# Trying replacements in a minibinder against an OmpA family protein

The target is an OmpA family protein from a Paracoccaceae bacterium.

Target sequence: MRTETFSDGSTRTFVTRADGVQIVTIRDAFGQVQRRTRIDADGRAVVLIDDTRRFEPIDVTTLPRPTASDLAYRDATNLADLRKVLKAAEARDLGRSFSLNQVREYQEVRDLAPEINLDNITFQTNSAAIQPSEAEQLREIGLLMVDYIAENPREVFLIEGYTDAIGDESYNLLLSDRRAETVALALSEYFGVRGENMVVQGYGERFPLVPTLEAERLNRRVAVRRITGLIQPR

Starting binder sequence: SEEEKKKEEKKEKKIKRIIDMLRYKLGYNLSIDDLEEIIKNAKKLIKKMDKKYPDLKEELEKLLKRLEEQYEEKKEEEKKEKKQ

Structure prediction before any mutation:
Amino acid sequence: MRTETFSDGSTRTFVTRADGVQIVTIRDAFGQVQRRTRIDADGRAVVLIDDTRRFEPIDVTTLPRPTASDLAYRDATNLADLRKVLKAAEARDLGRSFSLNQVREYQEVRDLAPEINLDNITFQTNSAAIQPSEAEQLREIGLLMVDYIAENPREVFLIEGYTDAIGDESYNLLLSDRRAETVALALSEYFGVRGENMVVQGYGERFPLVPTLEAERLNRRVAVRRITGLIQPR
Amino acid sequence: SEEEKKKEEKKEKKIKRIIDMLRYKLGYNLSIDDLEEIIKNAKKLIKKMDKKYPDLKEELEKLLKRLEEQYEEKKEEEKKEKKQ
């Protein structure tokens, strides 16, 4: 891995794999991904994320209300339900695309792509670890992600981490990042989901599914969204 | 004490976050099952507030009433659909 640092604090990182594929990522001074490009061994480039383009500001009053069922209260582990949710992510012609930063920052934008709750993964308090048997629970979603990426190498999936309201907010933000990272790593190592097609984001105790300040298993979760339809040009 | 004031401020911030989330959820097309779970937990939070945070409790009670109205509307729609 090679990293170049620029005077404005932004970075450019080069990761070269054994098969000759190169992943080039540009981050701003705050560490947020601005551009991610996959370069094949042949030198062909595919731009996966490009927040350097011009995007209209978010006006939440102009966005459609989410119409998809909140699958966060359901165990969507069977193949038919997962296909339905991933297909629903294609559903809307909004007349615009969004930056990755807008998707990360605005729940109103994220919720335009349905959430798949991975509630079969049980996290212990203060832990981001999962057992190999729990990683097997990712098989169906992982295989579907591989299929989508095989059909369109520009697919992007957001892996979201969350905690309940117990404990320190700053620590919970860090823990949620690690939970999402663990799931993304499991998807890559166990099922071959390409890492460049995934984005990890922790939210800590923000955006609970269940409106409680108590310990709540449903709020201690990792979720997946197919955000390709939000961030790619029409 | 200063410690108790900070603890109450952190709890107040967390309650405001729940209220904001409920307000956001009112704009959703929620399922009956989702509404039942949300309503149940909002009622629990109201009880635990007792006589603390009266302005936030009033906001939460208003949101609960609106959620219950949404729930009743969905129950009526489901009933009509099953009657053919």

All structures and binding outcomes here are computed predictions, and none has been checked by experiment.

## Y28K

What happens when Tyr28, in the loop after the binder's first helix, becomes lysine? Predicted affinity increases. The tyrosine rests against the target's Pro66 and hydrogen-bonds to its Asp111, whereas the lysine forms salt bridges with Asp70 and Asp111. A flexible, positive side chain probably suits these acidic neighbors better than a neutral ring. This mutant becomes the parent sequence.

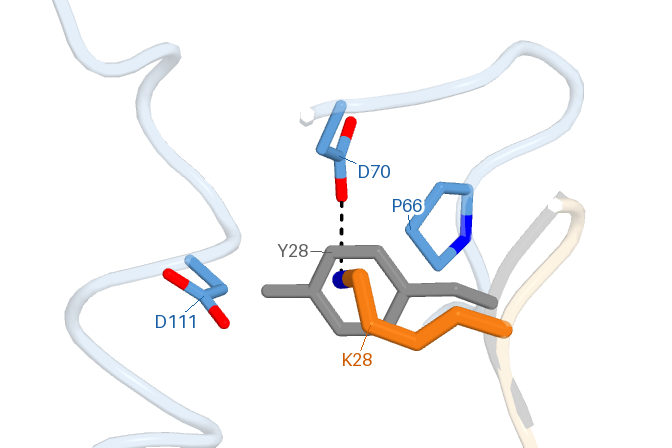
Y28K near the target's Pro66, Asp70 and Asp111, with the old side chain in gray, the new one in orange and target residues in blue. The close-ups each come from a single predicted structure, whose polar contacts are dashed; the text follows the consensus of the predictions, so the two can differ.

## G27V, N29Y and D34N

How does the binder fare with G27V at the end of helix 1, N29Y in the loop and D34N in helix 2? The combination is disfavored by the calculation and is dropped. Gly27's backbone hydrogen bond to the target's Arg65 disappears, and Tyr29 only grazes the target, much as asparagine does. Asp34 hydrogen-bonds to the target's Ser69 and lies against Leu71, but Asn34 finds no lasting partner. The lost hydrogen bonds may matter, though no single replacement can be blamed.

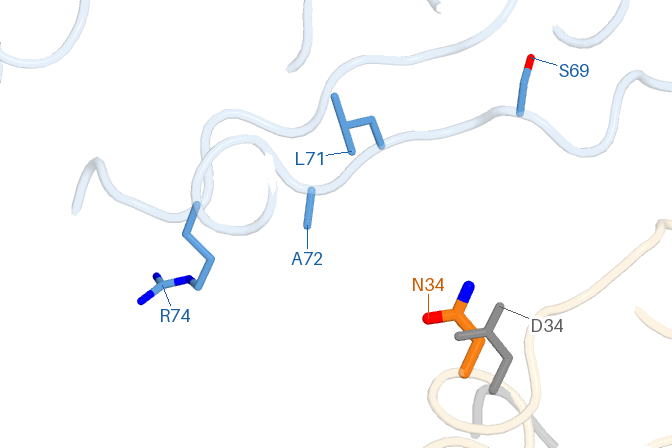
D34N with the target's Ser69, Leu71, Ala72 and Arg74.

## M21Y

Can tyrosine stand in for Met21 in the binder's first helix? It is predicted to destabilize the complex severely, so methionine stays. Met21 lies along Pro208, Val210 and Pro211, a nonpolar stretch of a target loop. Tyr21 keeps Pro208 but trades the others for Phe207. A rigid ring likely follows this surface less well than a slender, flexible chain.

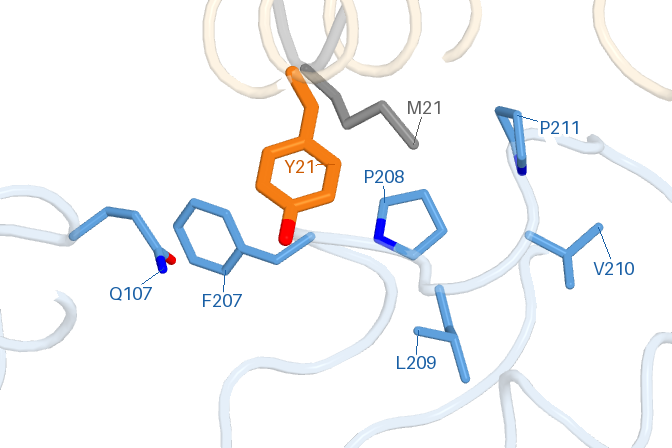
M21Y beside the target's Gln107 and the loop from Phe207 to Pro211.

## K13R

Does it matter whether lysine or arginine occupies position 13 in helix 1? Predicted affinity is essentially unchanged. Both form a salt bridge with the target's Glu169, which suggests that the charge matters more than the group carrying it. The parent sequence keeps its lysine.

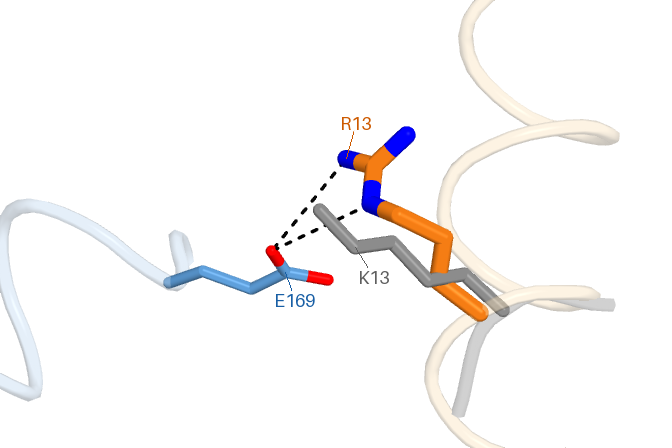
K13R opposite the target's Glu169.

## I18V, Y24T and L30F

What comes of combining I18V and Y24T in helix 1 with L30F in the loop? This mutant is strongly disfavored by the calculation and goes no further. Val18 still meets the target's Pro211, and neither residue at position 30 holds a contact. The most visible change is at position 24, where tyrosine spans the target's Gln107, Glu108 and Asp111 and hydrogen-bonds to Asp111. The short threonine reaches only Glu108. Reduced coverage is a plausible cost, but it cannot be separated from the other replacements.

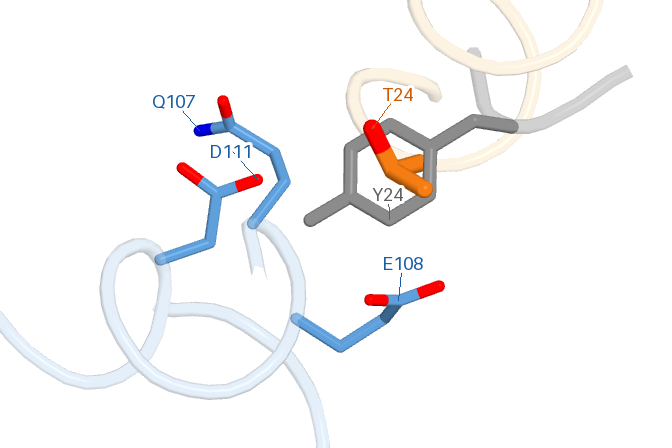
Y24T with the target's Gln107, Glu108 and Asp111.

## K14Y

How does an aromatic ring do in place of Lys14, in helix 1? It is predicted to diminish binding sharply, and the lysine is retained. Lys14 donates hydrogen bonds to the backbone of the target's Ala165 and Gly167, pairs with Glu205 and lays its carbon chain against Leu213. Tyrosine packs in the same area but makes none of those polar bonds. The binder's Lys10 takes them over, while its Met21 and Leu22 lose contacts with the target loop. The site appears to suit an amino group delivered from position 14.

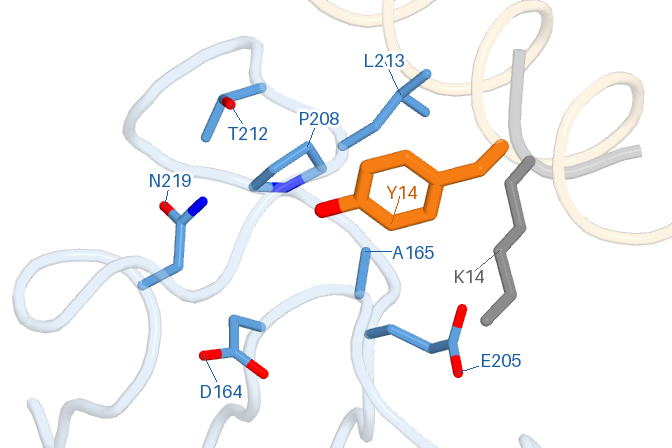
K14Y among target residues including Ala165, Glu205, Pro208 and Leu213.

## K11F, K14Q and L22Q

What if helix 1 takes K11F, K14Q and L22Q together? Predicted affinity decreases steeply, and the set is discarded. Phe11 touches the target's Leu213 just as lysine does. Gln14 hydrogen-bonds to Glu205, but lacks the salt bridge and the backbone bonds to Ala165 and Gly167. Gln22 exchanges leucine's packing on the target's Pro211 for a hydrogen bond to the Leu209 backbone. Losing the charge at position 14 would fit the K14Y result, although the weaker nonpolar contact could also contribute.

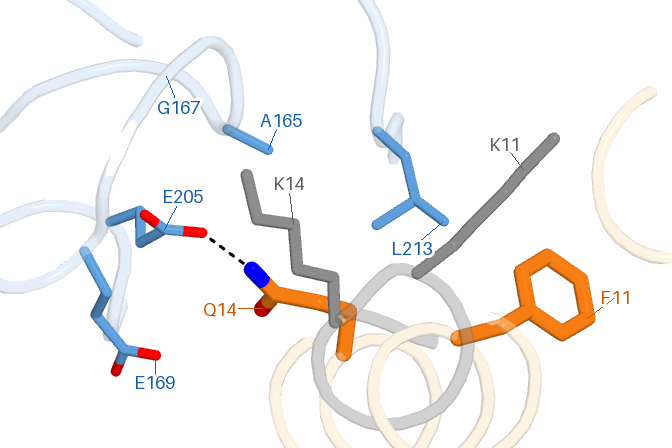
K14Q and K11F with the target's Ala165, Gly167, Glu169, Glu205 and Leu213.

## N29S

What does serine do in place of Asn29 in the binder's loop? The calculation has no real preference. Asparagine merely brushes the target's Ser69, and serine brushes Ala68 and Ser69, so neither side chain seems to contribute much. Asn29 remains in the parent sequence.

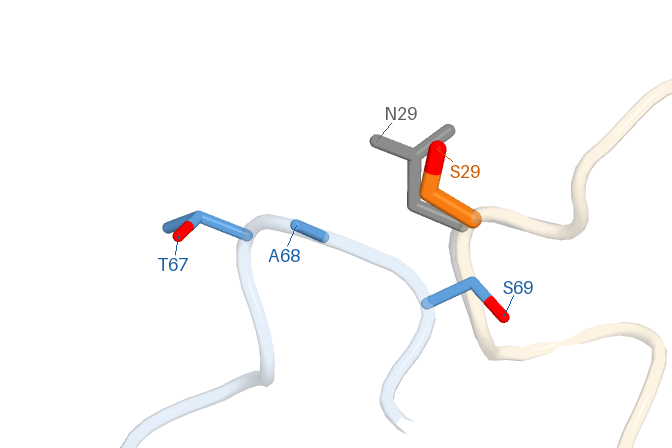
N29S near the target's Thr67, Ala68 and Ser69.

## K11N, M21I and K48V

What is the effect of K11N and M21I in helix 1, together with K48V in helix 2? They are predicted to destabilize the complex greatly and are not kept. Asn11 loses touch with the target's Leu213, and Val48 gives up the salt bridge to Glu214, although the binder's Lys44 picks one up. Branched Ile21 shifts from Val210 and Pro211 toward the target's Phe207, as tyrosine does. Every replaced position loses something, so the cost may be shared.

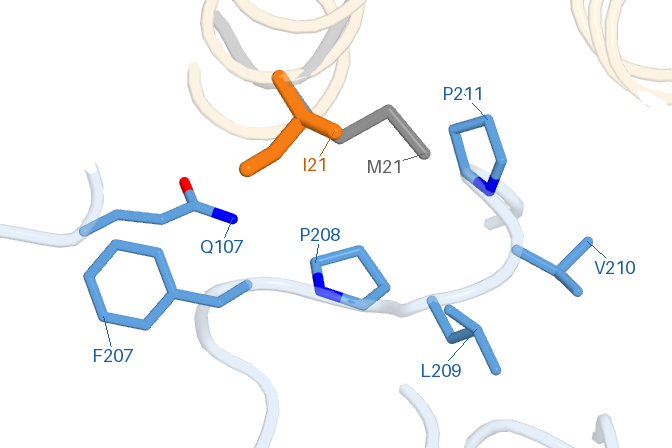
M21I alongside the target's Gln107 and residues Phe207 to Pro211.

## Y24R

How does arginine compare with Tyr24 in helix 1? Predicted binding stays about level, and the parent sequence is unchanged. One might expect arginine to pair with the target's Glu108 or Asp111, but it loses tyrosine's contacts with both and lies against Gln107 and Phe207. Tyrosine's hydrogen bond to Asp111 therefore seems dispensable, at least when another long side chain finds a surface to cover.

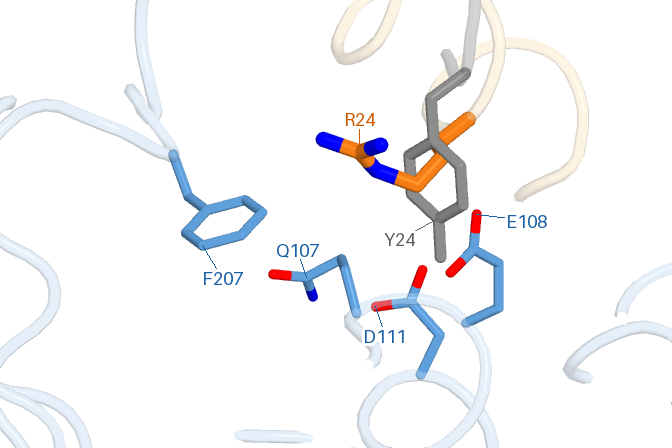
Y24R with the target's Gln107, Glu108, Asp111 and Phe207.

## G27K

What happens if Gly27, at the end of helix 1, becomes lysine? The replacement is predicted to boost binding, and it joins Lys28 in the parent sequence. The contacts do little to explain this. Glycine's backbone hydrogen bond to the target's Arg65 gives way to a glancing touch, while the binder's Glu37 gains a contact with the target's Leu218. Lysine's greater helix propensity or its charge near acidic target residues might help, but both are conjecture.

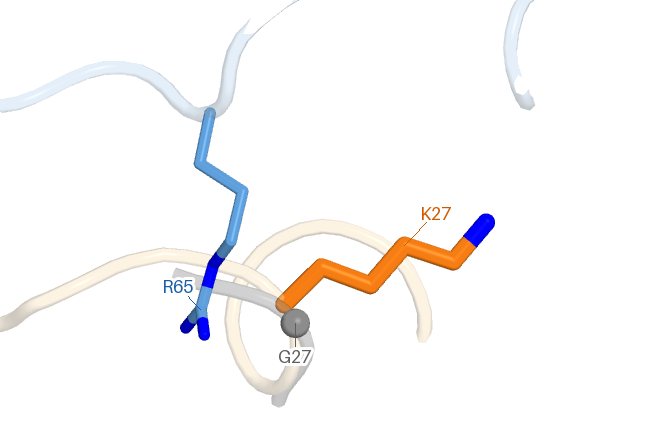
G27K next to the target's Arg65.

## K14M

Can methionine, similar in length but uncharged, do the job of the binder's Lys14? Predicted affinity decreases, so Lys14 stays. Met14 packs against the target's Ala165, Glu205 and Leu213 without the salt bridge or backbone hydrogen bonds. The binder's Lys10 again steps in, abandoning its own salt bridge with the target's Asp168. As with tyrosine, packing seems a poor substitute for the amino group.

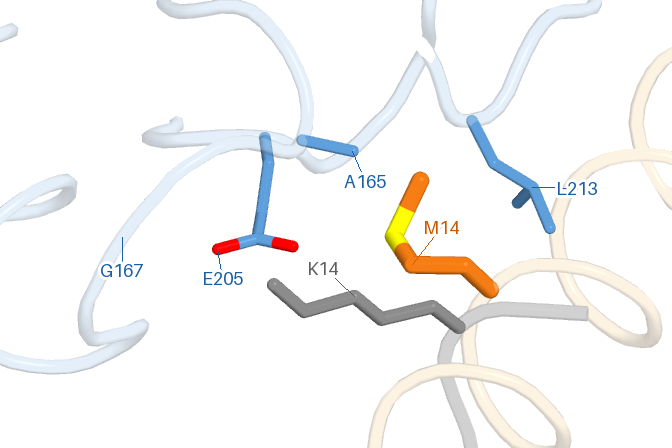
K14M with the target's Ala165, Gly167, Glu205 and Leu213.

## M21Y with Lys27 and Lys28

How does M21Y fare now that the binder carries Lys27? It is heavily disfavored by the calculation and is set aside. The ring again leaves the target's Val210 and Pro211 for Phe207, and the binder's Glu37 also loses touch with Val210 and Leu218. The apparent misfit survives the change in background.

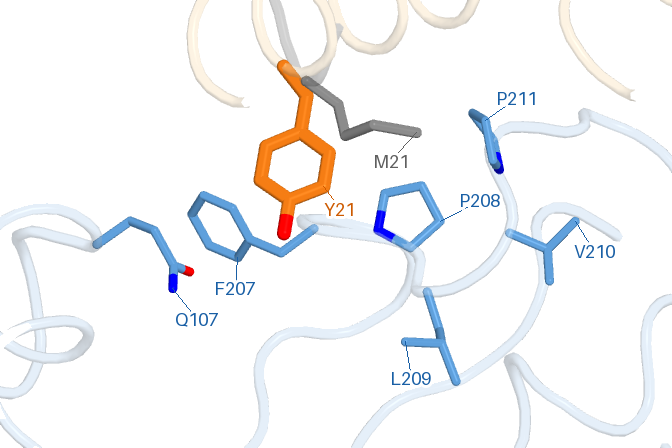
M21Y with the target's Gln107, Phe207, Pro208, Leu209, Val210 and Pro211.

## L45F

What does phenylalanine offer in place of Leu45 in helix 2? Predicted affinity barely moves, and the mutant is not adopted. Phe45 keeps leucine's contact with the target's Leu213 and adds Thr212. Meanwhile, the binder's Met21 and Glu37 lose the target's Val210, and its Asp34 loses Leu71. There seems to be room for a larger nonpolar group, but no net reward.

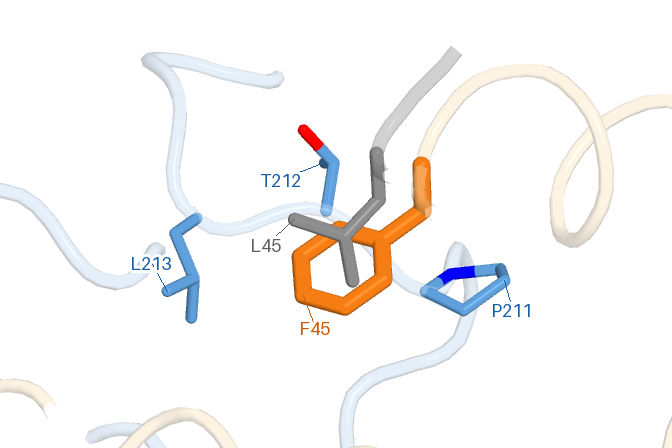
L45F near the target's Pro211, Thr212 and Leu213.

## K28V, I38L and L45F

What about K28V in the loop, with I38L and L45F in helix 2? Together they are predicted to stabilize the complex, and this mutant becomes the parent sequence. Val28 gives up lysine's salt bridge with the target's Asp111 and only skims Arg65 and Pro66, but the neighboring Lys27 now pairs with the target's Glu108. Leu38 and Phe45 preserve the packing on Pro211 and Leu213, respectively. Since L45F alone is neutral, the gain presumably needs at least one of the other replacements. The new salt bridge may keep a positive charge engaged with this acidic patch.

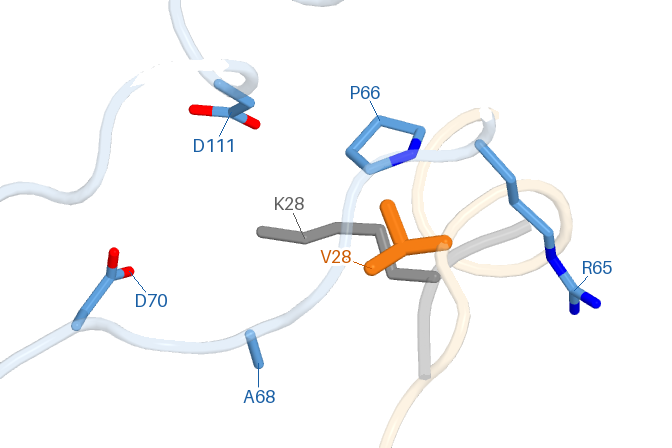
K28V with the target's Arg65, Pro66, Ala68, Asp70 and Asp111.

## M21Y with Val28, Leu38 and Phe45

How does tyrosine at binder position 21 do in this setting? It is predicted to diminish binding, though less drastically than before, and Met21 is kept. This time the ring preserves methionine's contacts with the target's Pro208 and Pro211 and adds a hydrogen bond to the Leu209 backbone. However, the binder's Leu38 comes away from Pro211. The bulky ring probably still disturbs the fit around this loop.

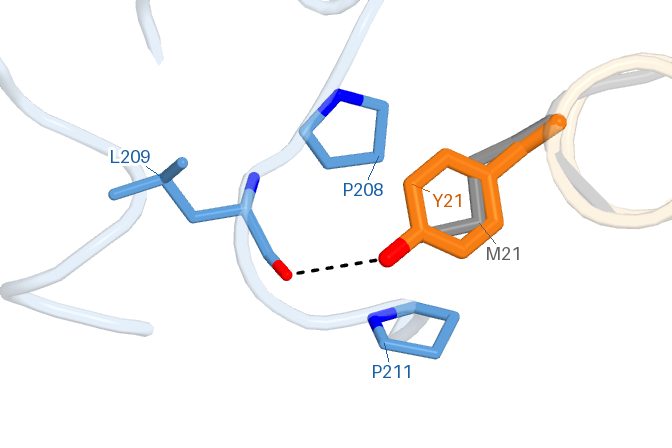
M21Y with the target's Pro208, Leu209 and Pro211.

## What this target wants from a binder

The best design carries G27K, Y28V (by way of lysine), I38L and L45F. It is strongly favored over the starting binder by the calculation, and its interface is predicted with confidence.

Final binder sequence: SEEEKKKEEKKEKKIKRIIDMLRYKLKVNLSIDDLEELIKNAKKFIKKMDKKYPDLKEELEKLLKRLEEQYEEKKEEEKKEKKQ

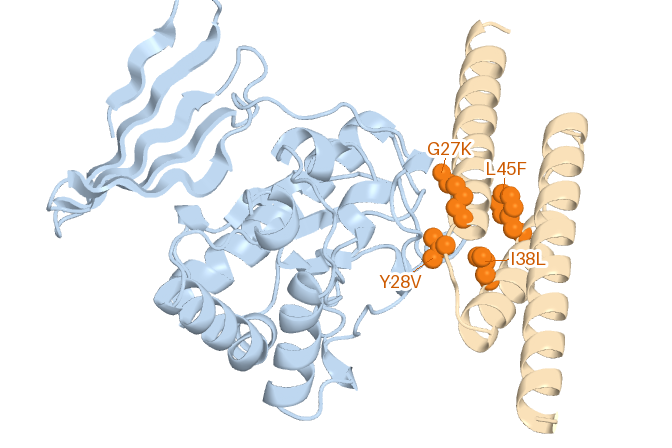
The whole final complex, with the target in pale blue, the binder in pale orange and side chains that differ from the start as orange spheres.

The predictions favor positive side chains facing the target's acidic residues. The clearest case is binder Lys14, which engages Glu205 and the backbone of Ala165 and Gly167. Around it, Lys10 pairs with the target's Asp168, Lys13 with Glu169, and Arg17 with Glu169 and Glu205, and arginine serves equally well at position 13. Farther away, binder Lys48 meets Glu214 and Lys27 meets Glu108. With Lys27 present, position 28 need not be charged.

Along the target loop from Pro208 to Leu213, the calculation favors nonpolar packing, supplied by the binder's Ile18, Met21, Leu38 and Phe45 with help from Asn41. Position 21 does best with flexible methionine, while position 45 accepts leucine or phenylalanine. Position 24 appears to suit a long side chain, either tyrosine or arginine, and position 29 tolerates asparagine or serine.

The predictions argue most clearly against an uncharged residue at binder position 14 and against tyrosine at position 21, even when it adds a hydrogen bond. Isoleucine at 21 and threonine at 24 also deserve caution, although they appear only in disfavored mutants with several replacements.